# Side-chain swaps in a minibinder against a DUF2089 domain-containing protein

Target, a DUF2089 domain-containing protein: MDWFITLEPEDQEFIKQLVMASGSLKQLAKIYAVSYPTVRLRLNKIIQKIGLHDQQGDDVFVTKVMQMVIDEKVSLAIAKELIQVYKEEKKKNA

Starting minibinder: SSREEAIRRLFRSFARDLHAFYRAVSRSDEERFPAALDGDVDGGPPARFFKRELARLKRRLERILQ

Structure prediction before any mutation:
């Protein structure tokens, strides 16, 4: 499911601005002229919305593979390939 | 329409990976990870990796918006 398209336009703009600010919530607070706690709360609400739309967000295999990327045991490119093959095998109910 | 479609495609390509990564990291470091992105604390390899991916996404977004 493409969670970005399902977000309200204001949430989409917030994510775009967060990317342009290189993930800095302090800079984002300046852009929106609001307090830092306010942008923190808004980000958390968006993450909760994303979690509700991601039906595979709790998939144990995907989570473990991404943890291996974090631990630098597997590259992101390899992880994406493994996850893609895994999801394709799940779709092929024989 | 073309610009908006390009933005949509860009975020679709990145969004699932970033979401899965963020959830994996934030389960145990919910408060520390956002602070690390702001540069207030050292978030270690997870924060550095996420910042690199954001930088790549930012450059692509800048090209689309030009």

All structures and outcomes below were computed, and none was checked by experiment.

Candidate 1. The swaps p.Pro45Ser + p.Pro46Ala left predicted binding essentially unchanged. In binder helix 3, Ala46 rested against target Ile70 as the proline had, and Ser45 also settled against Ile70, which Pro45 had only grazed. Neither proline ring seemed essential, and the starting design remained the baseline.

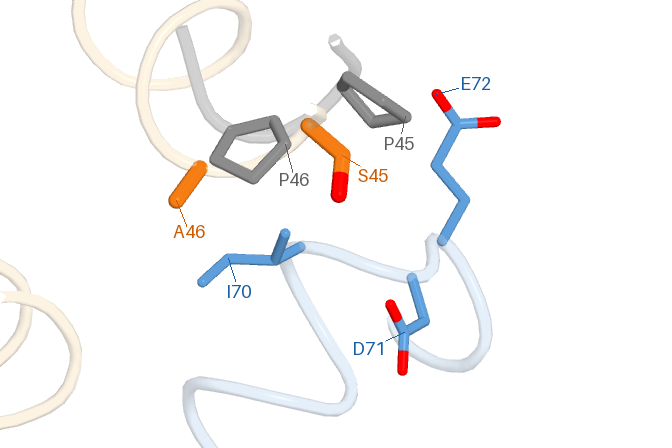
Binder swaps p.Pro45Ser + p.Pro46Ala, with old side chains in gray, new ones in orange, and target Ile70, Asp71 and Glu72 in blue. Throughout, dashed lines are the polar contacts of just the one model drawn; the text counts only contacts that most of the models share.

Candidate 2. The pair p.Asp38Thr + p.Lys58Gly underperformed in silico. Binder Asp38, in helix 2, had hydrogen-bonded to target Ser24, Tyr36 and the backbone of Leu25 and Lys26, while binder Lys58, in helix 3, had bonded to the backbone of target Met20. The candidate could not be placed reliably on the target, so the loss of these bonds is only a plausible explanation.

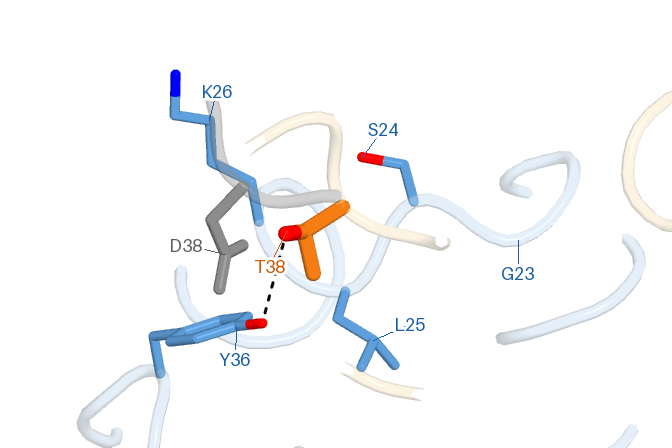
Binder swap p.Asp38Thr with target Ser24, Leu25, Lys26 and Tyr36.

Candidate 3. Combining p.Phe11Arg + p.Pro46Met was predicted to impair binding. Binder Phe11, in helix 1, had lain against target Phe4, Lys16 and Val19, and binder Pro46 against target Ile70. A charged arginine may suit the largely nonpolar patch around Phe11 poorly, but no dependable arrangement of the complex emerged to support this.

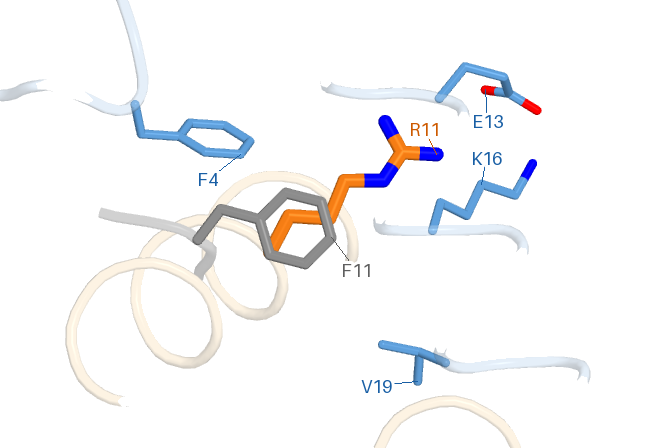
Binder swap p.Phe11Arg with target Phe4, Lys16 and Val19.

Candidate 4. With p.Phe11Leu + p.Pro45Glu, the design was predicted to bind far better and became the baseline. Binder Leu11 stayed against target Phe4 and Lys16 and exchanged Val19 for Ile15. Unlike the loosely placed proline, binder Glu45 lay along target Ser75 and Leu76 and hydrogen-bonded to the backbone of Leu76 and Ala77. These residues begin a helix, where exposed amide groups typically welcome a carboxylate. Each swap's share of the gain was unresolved.

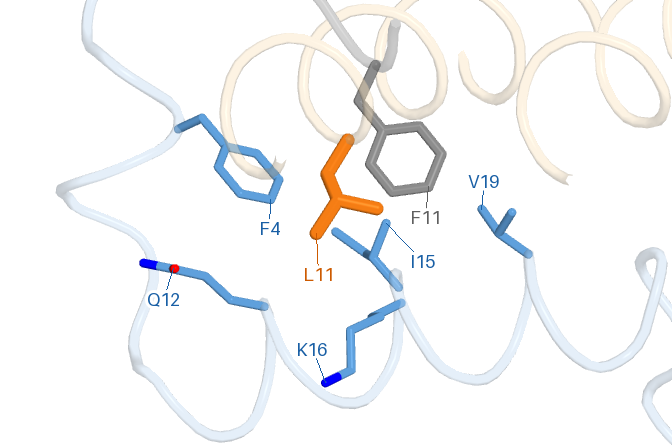
Binder swap p.Phe11Leu with target Phe4, Ile15, Lys16 and Val19.

Candidate 5. The single swap p.His19Leu gave a much poorer predicted binder. In binder helix 1, His19 had contacted target Ile50, Gly51 and Gln55, whereas leucine met Ile47 and Ile50. The binder shifted, and its Asp17 lost a salt bridge to target Lys80. The cost may have come from this repositioning more than from the local packing.

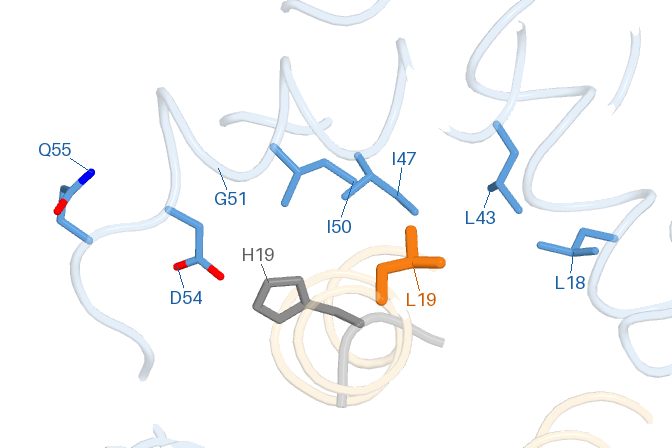
Binder swap p.His19Leu with target Ile47, Ile50, Gly51 and Gln55.

Candidate 6. Introducing p.Leu11Ile was predicted to impair binding severely. Isoleucine touched the same target residues as leucine, Phe4, Ile15 and Lys16, but nearby binder Arg8, Arg12 and Ala15 lost their respective contacts with target Ile5, Asp2 and Ile50. Because the two side chains are isomers, shape probably mattered, with branching next to the backbone perhaps disturbing how helix 1 was seated.

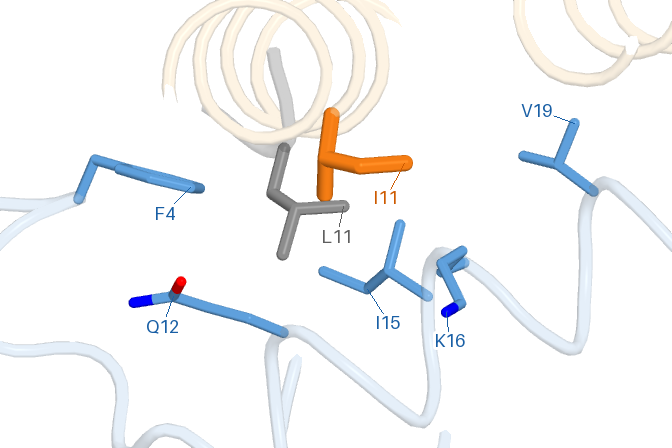
Binder swap p.Leu11Ile with target Phe4, Ile15 and Lys16.

Candidate 7. The set p.Arg12Ile + p.Arg23Leu + p.Glu45Ile underperformed the baseline in silico. Binder position 12 gave up a salt bridge to target Asp2 and packing against Trp3 and Phe4, and binder position 45 lost its bonds to the target backbone. Neither isoleucine found a lasting partner. The binder shifted, with position 23 moving from target Met66 to Gly57. The lost polar contacts probably contributed.

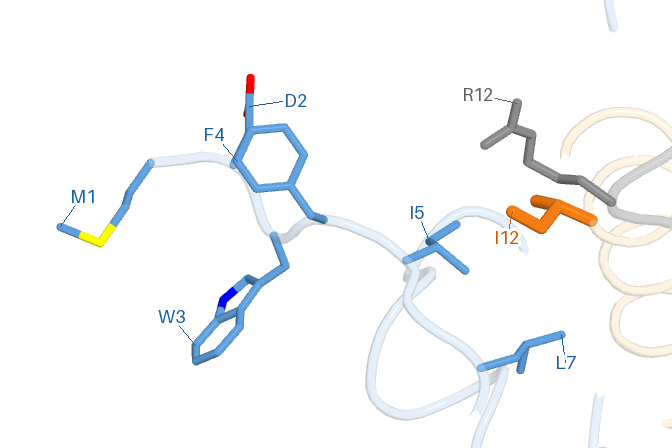
Binder swap p.Arg12Ile with target Asp2, Trp3 and Phe4.

Candidate 8. A design carrying p.Ala15Ile + p.Phe49Glu + p.Leu65Phe was predicted to bind far worse. Binder Ala15 had fitted against target Phe4 and Ile50, binder Phe49 had covered target Leu76, Ala77 and Lys80, and binder Leu65 had just brushed target Met20. Crowding at position 15 or loss of the ring at 49 could be responsible, but the modelled complex was too uncertain to tell.

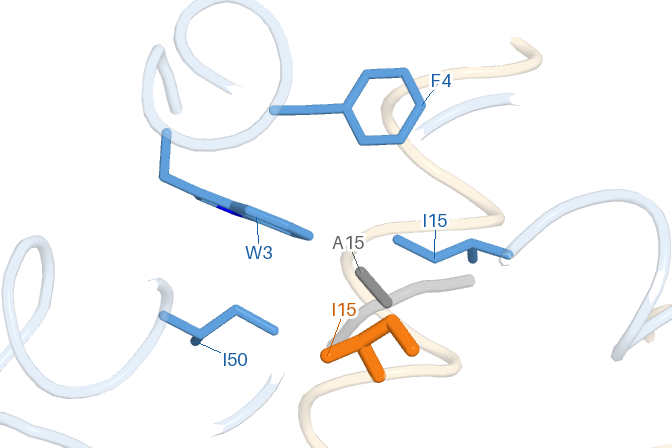
Binder swap p.Ala15Ile with target Trp3, Phe4, Ile15 and Ile50.

Candidate 9. Together, p.Arg23Ala + p.Ala24Leu + p.Asp40Glu underperformed by a wide margin in silico. Binder position 23 let go of target Met66, while the enlarged position 24 reached target Met66 and Ile70. In a binder loop, Glu40 preserved the salt bridge to target Lys26. Contacts with target Trp3, Leu18 and Gln48 were lost elsewhere, but the local changes did not readily explain so large a drop.

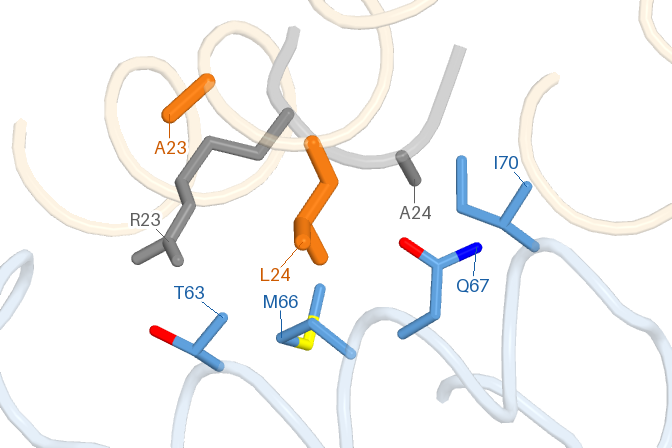
Binder swaps p.Arg23Ala + p.Ala24Leu with target Met66 and Ile70, the old binder overlaid on the new pose.

Candidate 10. The combination p.His19Leu + p.Ala35Arg + p.Leu57Tyr outperformed the baseline in silico, and all three swaps were carried forward. Binder Leu19 kept target Ile50 and Gly51 and met Asp54 in place of Gln55. Binder Arg35 replaced an unengaged alanine and put a positive charge near target Arg40. Binder Tyr57 only skimmed target Val19, as leucine had, along with Lys80. These contacts did not explain the gain.

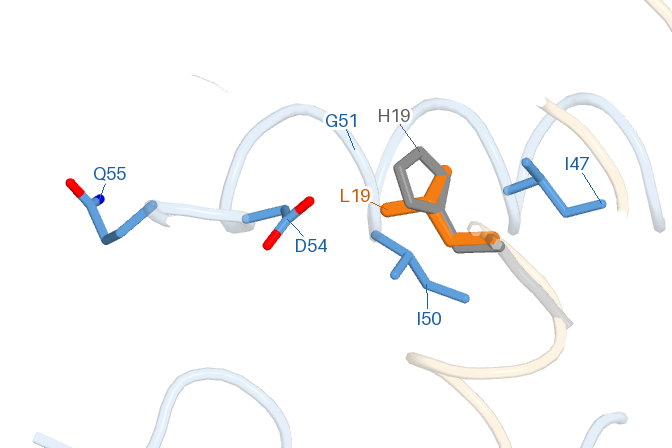
Binder swap p.His19Leu with target Ile50, Gly51, Asp54 and Gln55.

Candidate 11. The reversal p.Leu19His made no appreciable difference to predicted binding, and the baseline kept Leu19. Histidine still lay against target Ile50 and Gly51 and hydrogen-bonded to Asp54, while binder Arg23 lost its salt bridge to that aspartate, perhaps an even trade. This suggested that the preceding gain came from binder Arg35, Tyr57 or both, and that the effect of position 19 depended on the surrounding sequence.

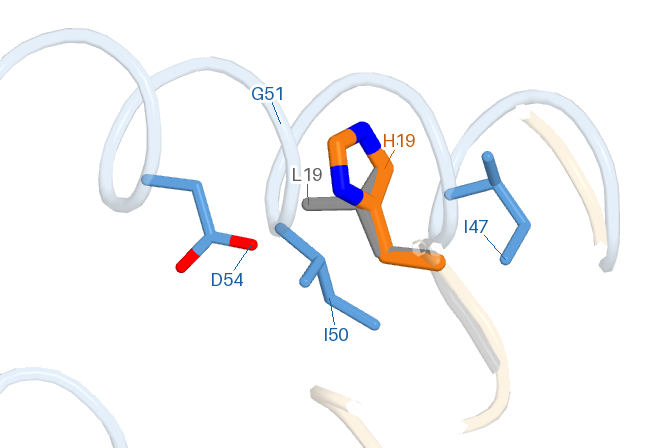
Binder swap p.Leu19His with target Ile50, Gly51 and Asp54.

Candidate 12. On its own, p.Arg16Glu was predicted to improve binding and joined the baseline. Binder Arg16, in helix 1, had sat near the similarly charged target Lys87. Glutamate made only glancing contact with target Trp3, and no other contacts changed, so relief of charge repulsion was the likeliest reason.

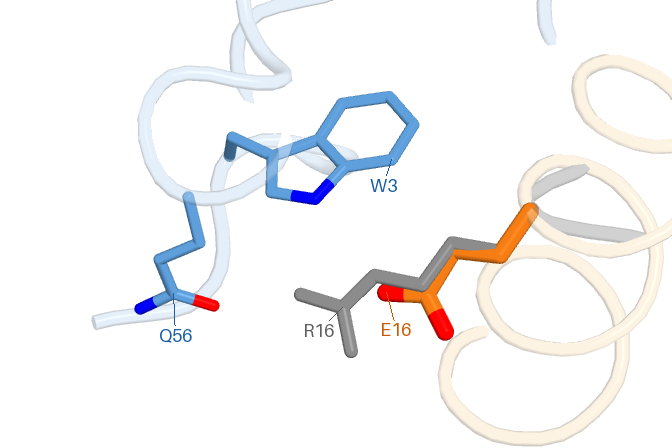
Binder swap p.Arg16Glu with target Trp3 and Gln56.

Candidate 13. The swaps p.Tyr22Met + p.Arg23Tyr + p.Glu45Leu produced a far poorer predicted binder. Binder Met22 maintained contact with target Ile47, but binder Tyr23 lay against target Gln56 and Gly57 instead of forming a salt bridge with Asp54. Binder Leu45, whose side chain cannot accept hydrogen bonds, left the backbone of target Leu76 and Ala77. As in candidate 7, removing charged partners appeared costly.

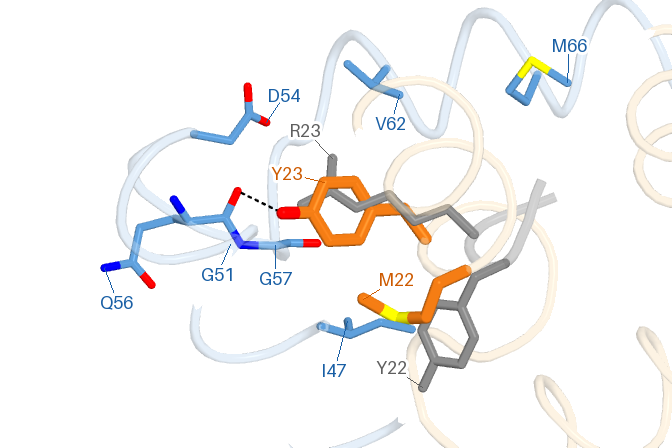
Binder swaps p.Tyr22Met + p.Arg23Tyr with target Ile47, Asp54, Gln56 and Gly57.

Candidate 14. Applying p.Leu11Trp + p.Arg12Phe + p.Lys58Trp was predicted to impair binding greatly. Binder Leu11 and Arg12 had between them contacted target Trp3, Phe4, Ile15 and Lys16, and binder Lys58 had hydrogen-bonded to target Met20 and Ser22. Bulky rings may have overfilled these sites, although the new contacts could not be modelled with confidence.

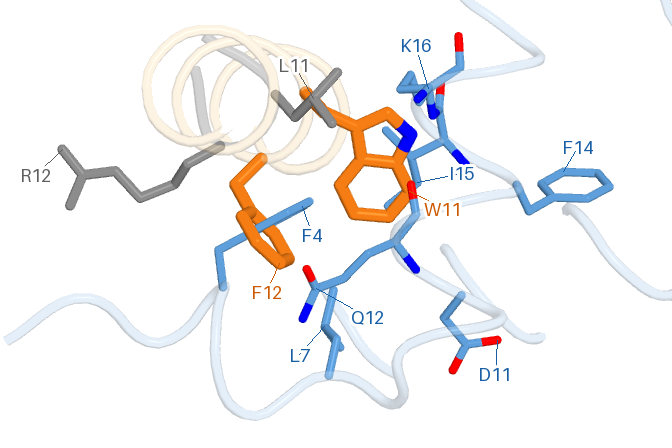
Binder swaps p.Leu11Trp + p.Arg12Phe, overlaid on the earlier design's pose, with target Phe4, Ile15 and Lys16.

Candidate 15. The pair p.Leu11Met + p.Leu61Ile underperformed heavily in silico. Binder Met11 retained leucine's partners and added target Val19, while binder Ile61, in helix 3, stayed against target Val19 and Met20. Elsewhere, binder Glu45 lost its hold on target Leu76. The local contacts offered little explanation, though altered side-chain shape may have unsettled the wider fit.

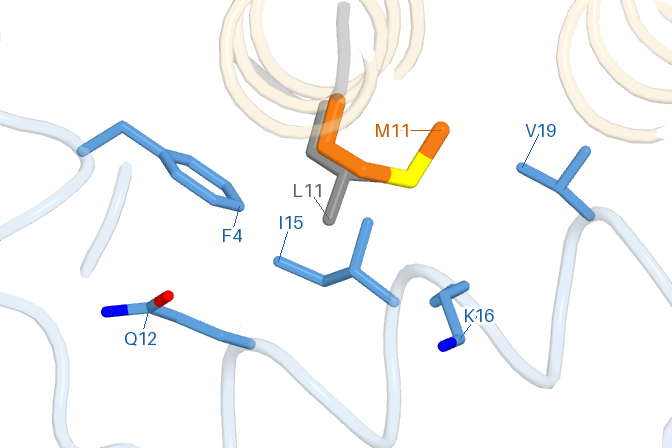
Binder swap p.Leu11Met with target Phe4, Ile15, Lys16 and Val19.

Candidate 16. With p.Glu16Arg + p.Leu54Asn + p.Lys58Arg, the design was predicted to bind worse. Binder Arg58 reproduced lysine's contacts, and binder Asn54 traded nonpolar packing against target Val19 for hydrogen bonds to the backbone of Val19 and Gly23. Binder Arg16 hardly touched the target but undid the swap favored in candidate 12. That reversal, or the cost of stripping water from asparagine, could account for the decline.

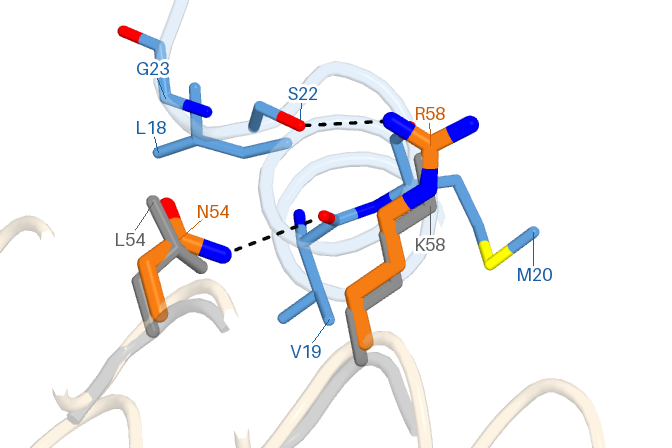
Binder swaps p.Leu54Asn + p.Lys58Arg with target Val19, Met20, Ser22 and Gly23.

Candidate 17. The set p.Leu11Phe + p.Glu16Tyr + p.Glu30Asp yielded a much poorer predicted binder. Binder Phe11 added target Val19, binder Tyr16 engaged target Trp3 and Asp54, and the backbone hydrogen bond from binder loop position 30 moved from target Asn44 to Arg40. The binder shifted, pulling its Arg12 off target Trp3 and Phe4 and its Phe14 off target Ile15. The larger rings may have gained contacts at their neighbors' expense.

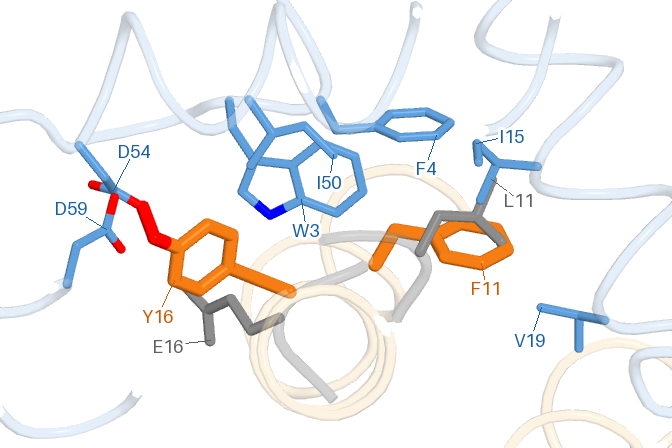
Binder swaps p.Leu11Phe + p.Glu16Tyr with target Trp3, Phe4, Ile15, Val19 and Asp54.

Candidate 18. Pairing p.Leu37Phe + p.Glu45Ser was predicted to impair binding. In binder helix 2, Phe37 extended beyond leucine's partner, target Leu25, to Leu18, Gly23 and Leu43. However, binder Phe33 lost target Leu43, binder Asp38 lost its bond to target Leu25, and the short Ser45 made no stable contact. The added packing apparently did not offset these losses.

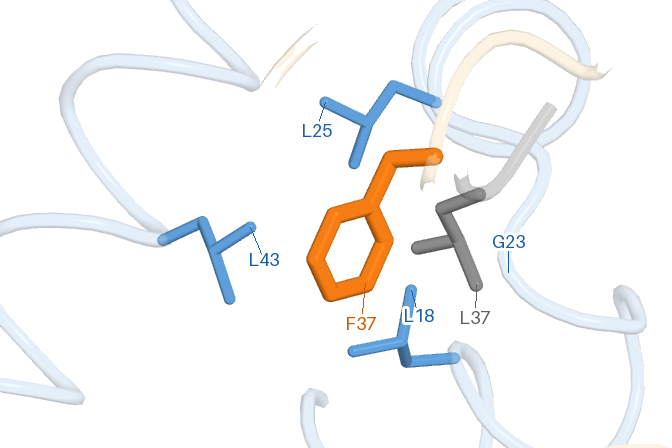
Binder swap p.Leu37Phe with target Leu18, Gly23, Leu25 and Leu43.

Candidate 19. The swap p.Asp17Leu underperformed the baseline in silico. Binder Asp17, in helix 1, had formed a salt bridge with target Lys80, whereas leucine merely grazed target Val69. Binder Ser13 picked up a hydrogen bond to that lysine, but binder Asp40 lost its salt bridge to target Lys26. The site appeared to prefer an acid to a nonpolar side chain.

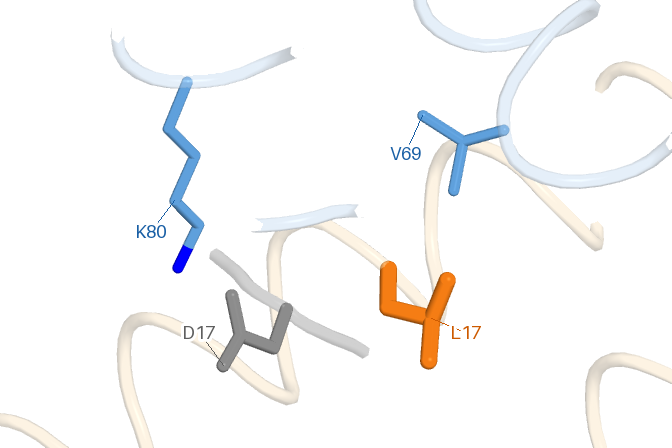
Binder swap p.Asp17Leu with target Val69 and Lys80.

The best design overall was candidate 12, carrying p.Phe11Leu + p.Arg16Glu + p.His19Leu + p.Ala35Arg + p.Pro45Glu + p.Leu57Tyr. It was predicted to bind far better than the start, with a confidently modelled interface.

Final sequence: SSREEAIRRLLRSFAEDLLAFYRAVSRSDEERFPRALDGDVDGGEPARFFKRELARYKRRLERILQ

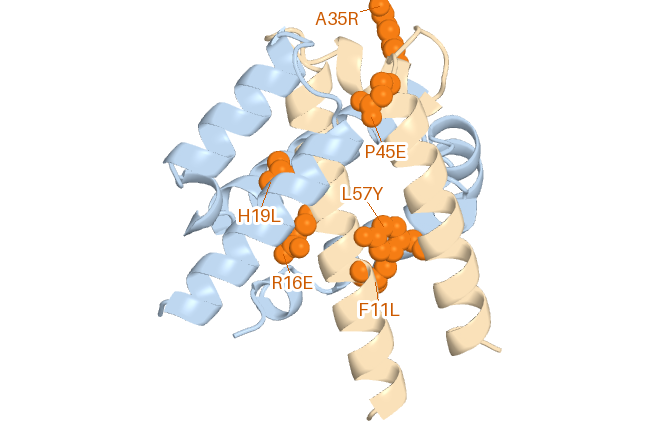
The whole final complex, with the target in pale blue, the binder in pale orange and side chains that differ from the start as orange spheres.

Against this target, the predictions favored a closely fitted nonpolar core. Binder position 11, facing target Phe4, Ile15 and Lys16, did best as leucine. Isoleucine alone was strongly disfavored there, and candidates introducing methionine or an aromatic ring alongside other swaps also fared poorly. Binder Phe14, Ala15, Leu18, Tyr22, Phe33 and Leu37 continued the modelled core, while binder Leu54 and Leu61 covered the area around target Val19, and binder Phe49 covered target Leu76 and Ala77.

Around that core, the predictions favored acidic binder residues: Glu45 at the backbone of target Leu76 and Ala77, Asp17 opposite target Lys80, Asp38 at target Leu25 and Tyr36, and glutamate over arginine at position 16. Of these, only positions 16 and 17 were tested singly. Binder Lys58 supplied hydrogen bonds to target Met20 and Ser22, and position 19 accepted histidine or leucine once binder Arg35 and Tyr57 were present. The predictions argued against replacing paired charges with nonpolar side chains and against enlarging residues already seated in the core, even where this added contacts.